Engineer: The target is a DNA-directed RNA polymerase from Pleistophoridae, possibly just one domain: MFRTILIEDNISILPTSKDHLTSLYMATNKKYTNRIIPNEGIGIRVKEIKKINGKELVEGCYIIYLEFILITYKLFKDEIVEATIIKQDENGIYLMHSIVNTIHVKILFPGTVKKYFVMKDSPEKHMCWCWTYKNDNFYFKNGQFVRCKIVHVSYTPFLVEARMDDNGLGPKEWW

The starting nanobody, numbered sequentially along its chain, is: QVQLQESGGGLVQPGGSLRLSCAASGTTLSNNNLGWYRQAPGKERELVASILSDDWTLYAESVEGRFTISRDNVKNTLYLQMNSLKPEDTAMYYCRDWSTESWGQGTQVTVSS

Predicted complex (target, then binder):
Amino acid sequence: MFRTILIEDNISILPTSKDHLTSLYMATNKKYTNRIIPNEGIGIRVKEIKKINGKELVEGCYIIYLEFILITYKLFKDEIVEATIIKQDENGIYLMHSIVNTIHVKILFPGTVKKYFVMKDSPEKHMCWCWTYKNDNFYFKNGQFVRCKIVHVSYTPFLVEARMDDNGLGPKEWW
Amino acid sequence: QVQLQESGGGLVQPGGSLRLSCAASGTTLSNNNLGWYRQAPGKERELVASILSDDWTLYAESVEGRFTISRDNVKNTLYLQMNSLKPEDTAMYYCRDWSTESWGQGTQVTVSS
Repeated sequence: MFRTILIEDNISILPTSKDHLTSLYMATNKKYTNRIIPNEGIGIRVKEIKKINGKELVEGCYIIYLEFILITYKLFKDEIVEATIIKQDENGIYLMHSIVNTIHVKILFPGTVKKYFVMKDSPEKHMCWCWTYKNDNFYFKNGQFVRCKIVHVSYTPFLVEARMDDNGLGPKEWW
Repeated sequence: QVQLQESGGGLVQPGGSLRLSCAASGTTLSNNNLGWYRQAPGKERELVASILSDDWTLYAESVEGRFTISRDNVKNTLYLQMNSLKPEDTAMYYCRDWSTESWGQGTQVTVSS
């Protein structure tokens, strides 16, 4: 979910900037956009400068003391999100999410098993996960769009774990 | 108790000018860091201009060269001179004293094409 948090910080800008307020927004976003904010998620963008507390000239730069509202993206347990399968191994399925990057899925549909294949004209053995249901085989394939439910998010280190084990989860093409 | 009162808004044609005033009571503006914000319907409030205690000024790109923030310490009043007004400048304008965390009630500026 998208959220807002208040941050107090100092930001450096060049005194030769014609538009100091735009430079301040750009520098603040550069520091916080796409960064992991402990316990708050991923920094998205500055929403609002709440106040400017002061200015100091240090070594040819303005140091601007400010408070600002940052928009963050934070995942919560039981949220359903969309992502793309990027790889599979013995430890599960790895997804790429547009905002949080990697999501790891260990919990799959009952009856999901590892299958090994040798591709035509390839010497290497390949592995994928396969859900067997009513004598049909449903393969997880790299590049599939999937829906997953969030199980756990940690920040030391940043890790996102999810499940694909209920109706409407897993590859969207199956539903 | 600190009070800020904006005035000087109104209806104006594109290319026109207005001067907004923010009269303060319960505080003195002379050593404070001050700002003008605006909020258009359906948009987020944005910082438009600010003046620090040392008279250093900052402007949003959208108003650079058209708006001038100033302070009259004798009258204890903050000003925003708005020239070459555009329909995009239509908004409720608020003054803010960051040192006391006070807001005014706002003054409406409408630029009708």

Analyst: Every structure and binding outcome here is computed rather than measured.

Engineer: Tell me whether binder Leu58 to His with Tyr59 to Arg affects predicted binding.

Analyst: It seems to: binding weakens. In CDR2, Leu58 rests against target His20 and Leu21, while Tyr59 grazes target Asp19 and Leu21. The variant has no reliable pose. Polar histidine may suit that patch poorly, but either substitution could be responsible.

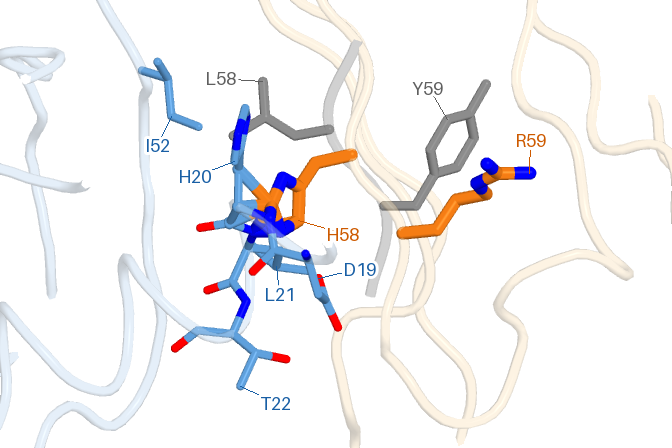
Leu58 to His and Tyr59 to Arg near target Asp19, His20 and Leu21, with old side chains gray, new ones orange and target residues blue. In every panel, a dashed line is a polar contact in that particular model; the text goes by what most predictions agree on, which may be fewer bonds.

Engineer: Is binding lost with Ser50 to Asn?

Analyst: Yes, predicted binding declines. This CDR2 serine only brushes target Ile52. Asparagine's placement is uncertain, but a larger polar group may crowd that hydrophobic neighbor.

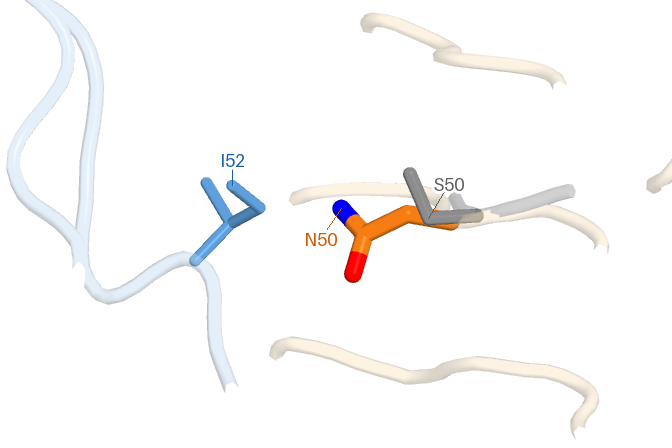
Ser50 to Asn beside target Ile52.

Engineer: Gain, loss or no change from Leu52 to Ile with Glu101 to Asp?

Analyst: A predicted loss. Binder Leu52, in CDR2, lies against target Ile52, Gly54 and Lys55, and CDR3's Glu101 forms a salt bridge with target Lys51. The new complex is unresolved, so altered branching and a shorter acid both remain suspects.

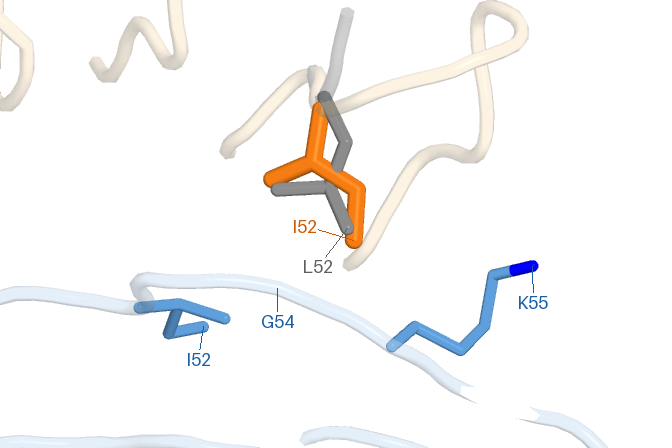
Leu52 to Ile, overlaid on the earlier pose, with target Ile52, Gly54 and Lys55.

Engineer: Is binding diminished in the Leu58 to Phe variant?

Analyst: Yes, in the prediction, and no dependable pose emerges. Phenylalanine is hydrophobic too, so the fit against target His20 and Leu21 probably depends on size and shape.

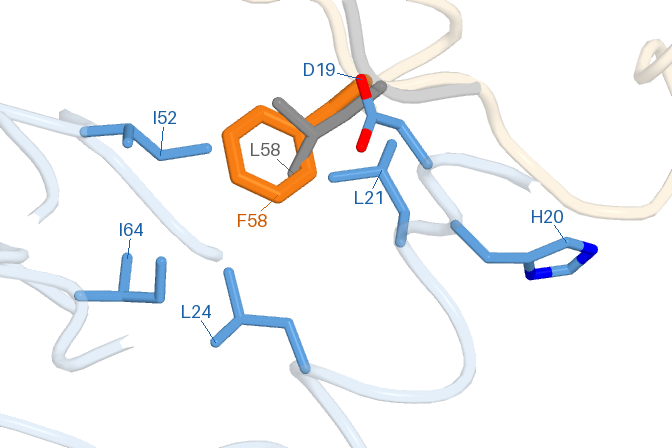
Leu58 to Phe near target His20, Leu21 and Leu24.

Engineer: Tell me whether Asn33 to Ser affects binding.

Analyst: It seems to: modelled binding weakens. Asn33, in CDR1, hydrogen-bonds to the backbone of target Asn53. Serine may be too short to do so, though the variant cannot be placed reliably.

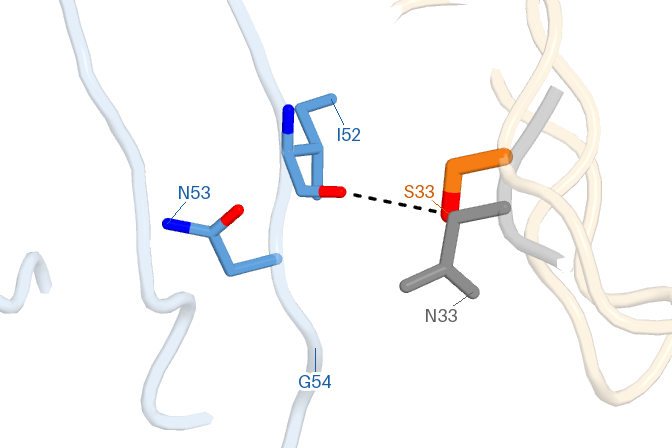
Asn33 to Ser near target Ile52, Asn53 and Gly54.

Engineer: Is binding lost with Asn33 to Phe?

Analyst: Yes, computed binding declines, again without a clear pose. Phenylalanine's side chain cannot make that hydrogen bond. Together with serine, this suggests the position needs both polarity and suitable reach.

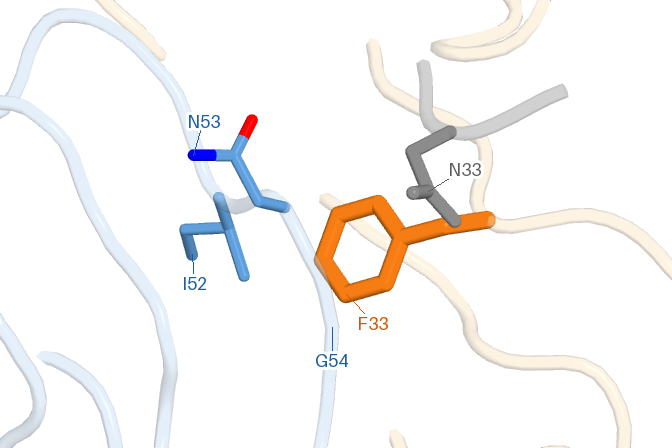
Asn33 to Phe near target Ile52, Asn53 and Gly54.

Engineer: Gain, loss or no change from Leu58 to Arg?

Analyst: A predicted loss, with the binding geometry uncertain. A long, charged side chain is presumably a poor match for target His20 and Leu21, where compact leucine nestles.

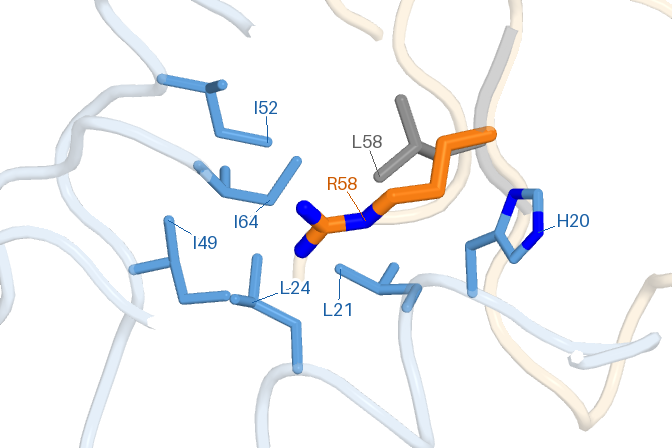
Leu58 to Arg, overlaid on the earlier pose, near target His20, Leu21 and Leu24.

Engineer: Is binding diminished with Trp56 to Phe and Leu58 to Val?

Analyst: Yes, by prediction. CDR2's Trp56 spans target His20, Lys55, Tyr62 and Ile64, next to Leu58's patch. Both replacements are smaller and may leave gaps, but no trustworthy pose shows this.

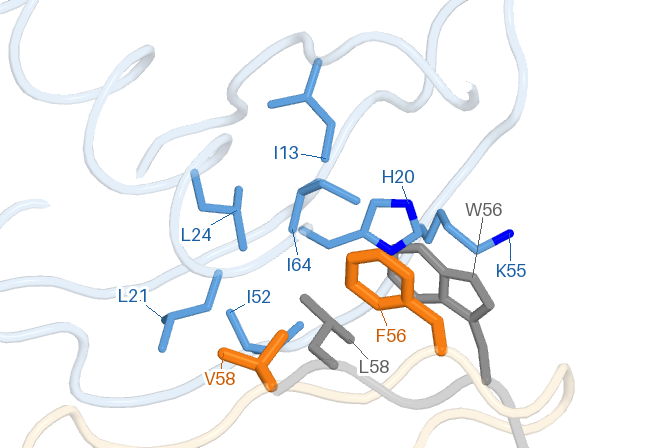
Trp56 to Phe and Leu58 to Val near target His20, Leu21, Lys55 and Ile64.

Engineer: Tell me whether Tyr59 to Ile with Ser99 to Thr affects binding.

Analyst: It seems to: predicted binding improves, and this design becomes the baseline. Ile59 grazes target Asp19 and Leu21 as tyrosine did, and CDR3 position 99 makes no lasting contact before or after. Binder Arg96 no longer sits close to target Lys50, which may ease repulsion. Neither substitution can be credited alone.

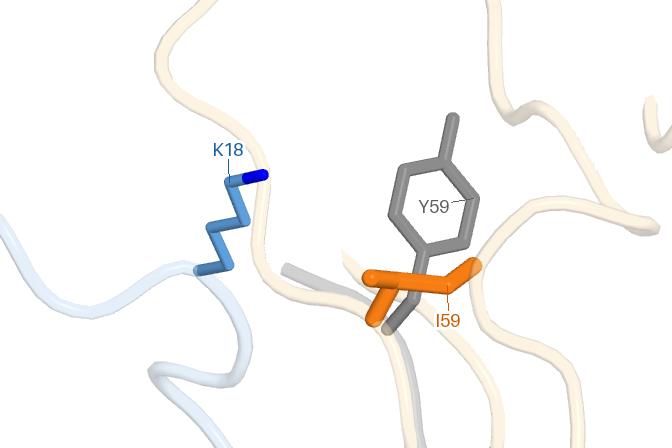
Tyr59 to Ile with target Lys18.

Engineer: Is binding lost with Asn33 to His and Trp98 to His?

Analyst: Yes, predicted binding falls sharply, with no settled pose. In the starting design, CDR3's Trp98 hydrogen-bonds to the backbone of target Lys50 and lies against target Lys51 and Ile52. Histidine offers less surface there, and Asn33's bond to target Asn53 is at risk too.

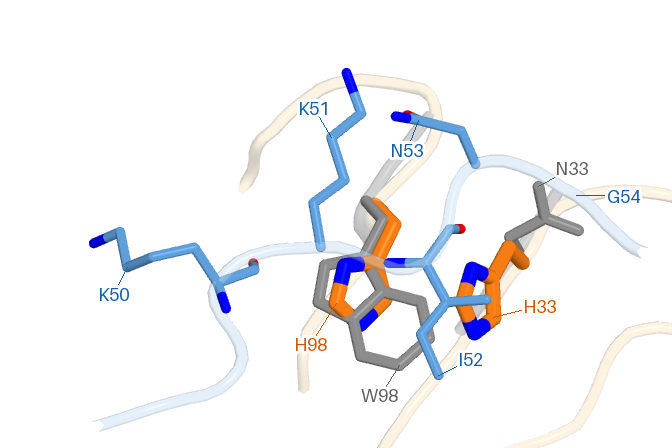
Asn33 to His and Trp98 to His, overlaid on the earlier pose, along target Lys50 through Gly54.

Engineer: Gain, loss or no change from Asp54 to Tyr with Trp56 to Gln?

Analyst: A large predicted loss. CDR2's Asp54 forms a salt bridge with target Lys55, and Trp56 covers target Lys55, Tyr62 and Ile64. Giving up both the charge and the broad ring plausibly undermines this patch, though the variant's pose is unclear.

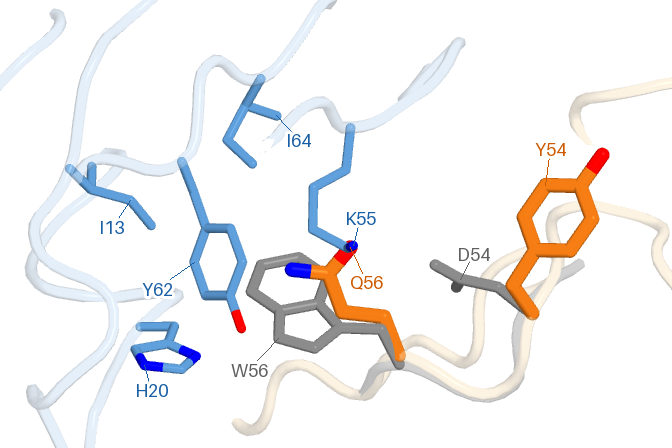
Asp54 to Tyr and Trp56 to Gln, overlaid on the earlier pose, near target Lys55, Tyr62 and Ile64.

Engineer: Is binding diminished in the Ser50 to Gly variant?

Analyst: No; it is predicted to be enhanced, and this becomes the baseline. Serine's faint touch on target Ile52 disappears, while binder Leu52 picks up packing against target Lys55. Since asparagine fares worse here, less bulk may let the surfaces settle together.

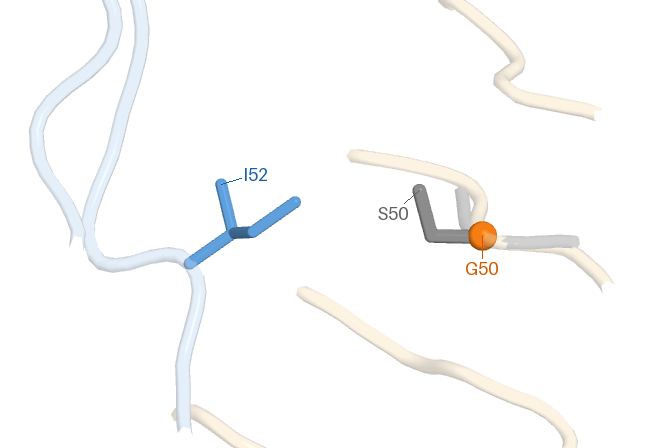
Ser50 to Gly beside target Ile52.

Engineer: Tell me whether Arg96 to His with Glu101 to Tyr affects binding.

Analyst: It seems to: modelled binding weakens greatly. In CDR3, His96 skims target Lys50 just as arginine does. Tyr101 keeps glutamate's packing against target Lys51 but loses the salt bridge. That is the likelier cause, although the substitutions are not separated.

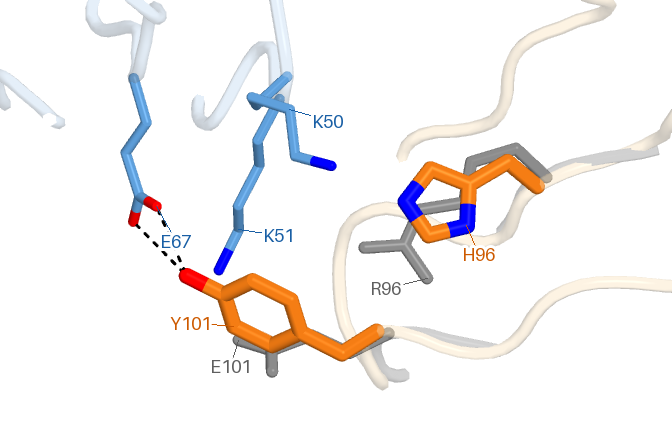
Arg96 to His and Glu101 to Tyr near target Lys50, Lys51 and Glu67.

Engineer: Is binding lost with Trp56 to Ser and Leu58 to Arg?

Analyst: Yes, computed binding drops steeply, and the pose is undetermined. Serine probably cannot cover target His20, Lys55, Tyr62 and Ile64 as tryptophan does, and Arg58 alone was already unfavorable in the starting design.

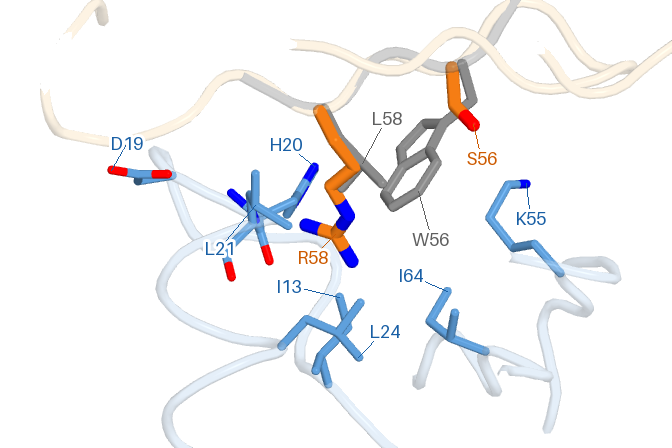
Trp56 to Ser and Leu58 to Arg, overlaid on the earlier pose, near target His20, Leu21, Lys55 and Ile64.

Engineer: Gain, loss or no change from Leu52 to Gly?

Analyst: A large predicted loss, without a credible pose. Glycine removes the side chain resting against target Lys55 and may also loosen CDR2.

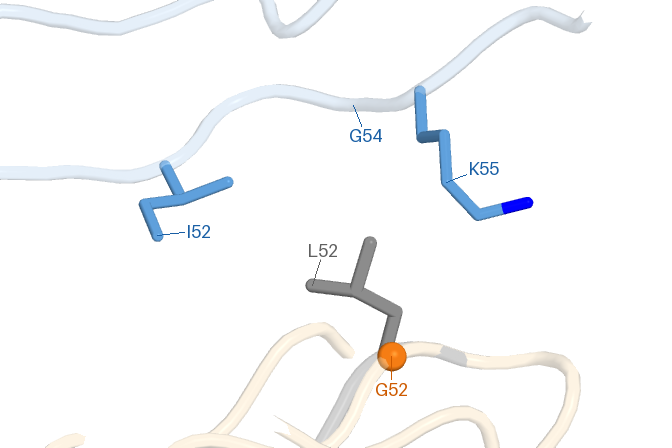
Leu52 to Gly, overlaid on the earlier pose, with target Ile52, Gly54 and Lys55.

Engineer: Is binding diminished in the Leu52 to Phe variant?

Analyst: Yes, in the prediction. The ring reaches target Ile52 and Gly54 as well as Lys55, but binder framework Leu47 loses its packing against target Ile49. Extra bulk here may shift the fit elsewhere.

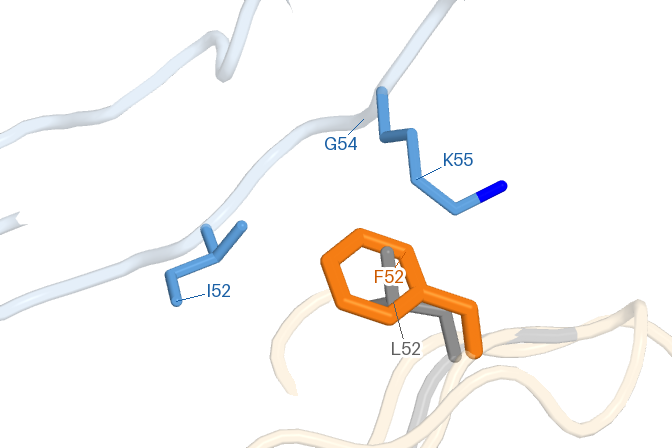
Leu52 to Phe with target Ile52, Gly54 and Lys55.

Engineer: Tell me whether Asp54 to Tyr with Ile59 to Val affects binding.

Analyst: It seems to: predicted binding weakens. Tyr54 makes no stable contact, so the salt bridge to target Lys55 goes, as does binder Leu52's packing there. Val59 brushes target Asp19 and Leu21 as isoleucine does, which points toward position 54 without isolating it.

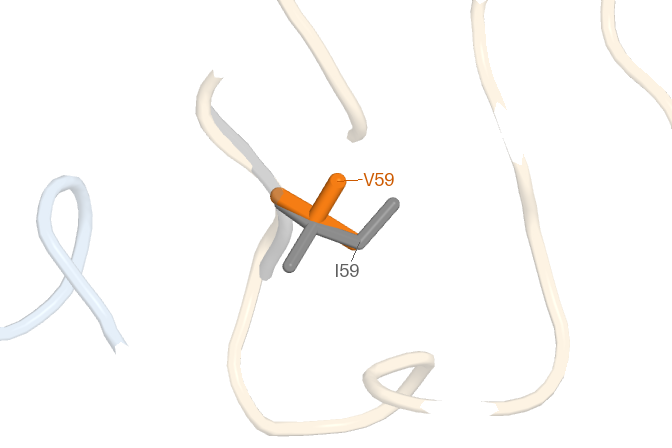
Ile59 to Val, with no target residue near enough to draw.

Engineer: Is binding lost with Leu52 to Gln and Leu58 to Asp?

Analyst: Yes, predicted binding declines heavily, and the complex is unresolved. The leucines that meet target Lys55, His20 and Leu21 give way to polar side chains, which are probably costly to bury.

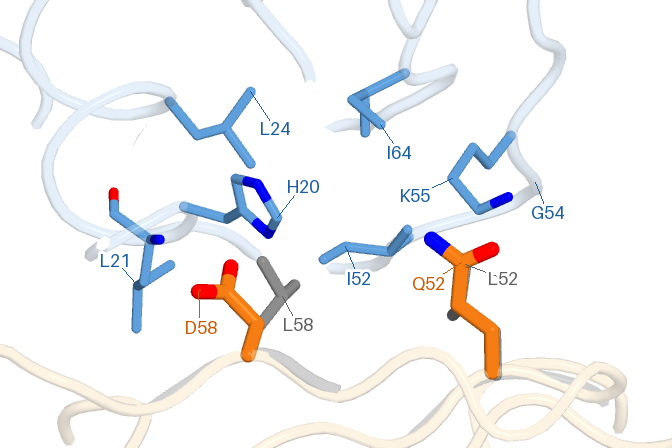
Leu52 to Gln and Leu58 to Asp, overlaid on the earlier pose, near target His20, Leu21 and Lys55.

Engineer: Which design is best overall?

Analyst: The one carrying Ser50 to Gly, Tyr59 to Ile and Ser99 to Thr. It is predicted to bind far better than the start, with moderate confidence in its interface: QVQLQESGGGLVQPGGSLRLSCAASGTTLSNNNLGWYRQAPGKERELVAGILSDDWTLIAESVEGRFTISRDNVKNTLYLQMNSLKPEDTAMYYCRDWTTESWGQGTQVTVSS

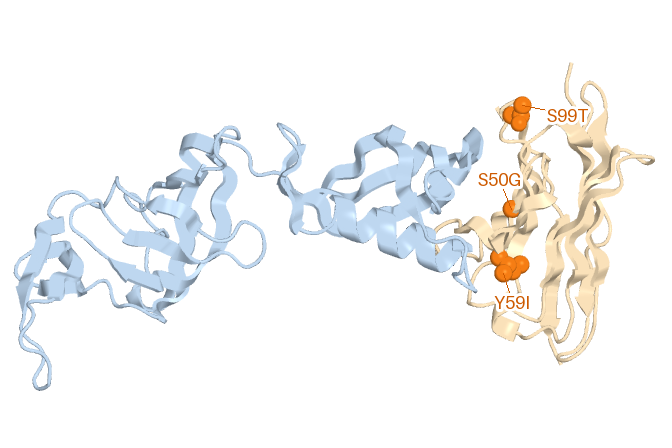
The final complex, with the target pale blue, the binder pale orange and side chains that differ from the start as orange spheres.

Engineer: What does this target want from a binder?

Analyst: The predictions favor well-fitted hydrophobic side chains: binder Leu58 against target His20 and Leu21, Leu52 against target Lys55, and broad tryptophans at 56 and 98 over the surfaces around target Tyr62 and Ile52, respectively. They favor Asn33 for the backbone of target Asn53, and acids at binder 54 and 101 for target Lys55 and Lys51. The support for the tryptophans and acids comes from paired substitutions.

The binder's framework also contributes in the model, though no design varies these residues: Tyr37 bonds to the target backbone, Leu47 meets target Leu21 and Ile49, and Glu44 and Arg45 pair with target Arg45 and Glu48.

The predictions also favor glycine at binder 50, and Ile59 together with Thr99. They argue against adding bulk at 50, resizing the leucines at 52 and 58 or making them polar, shrinking the tryptophans, and giving up the salt bridges to the target's lysines.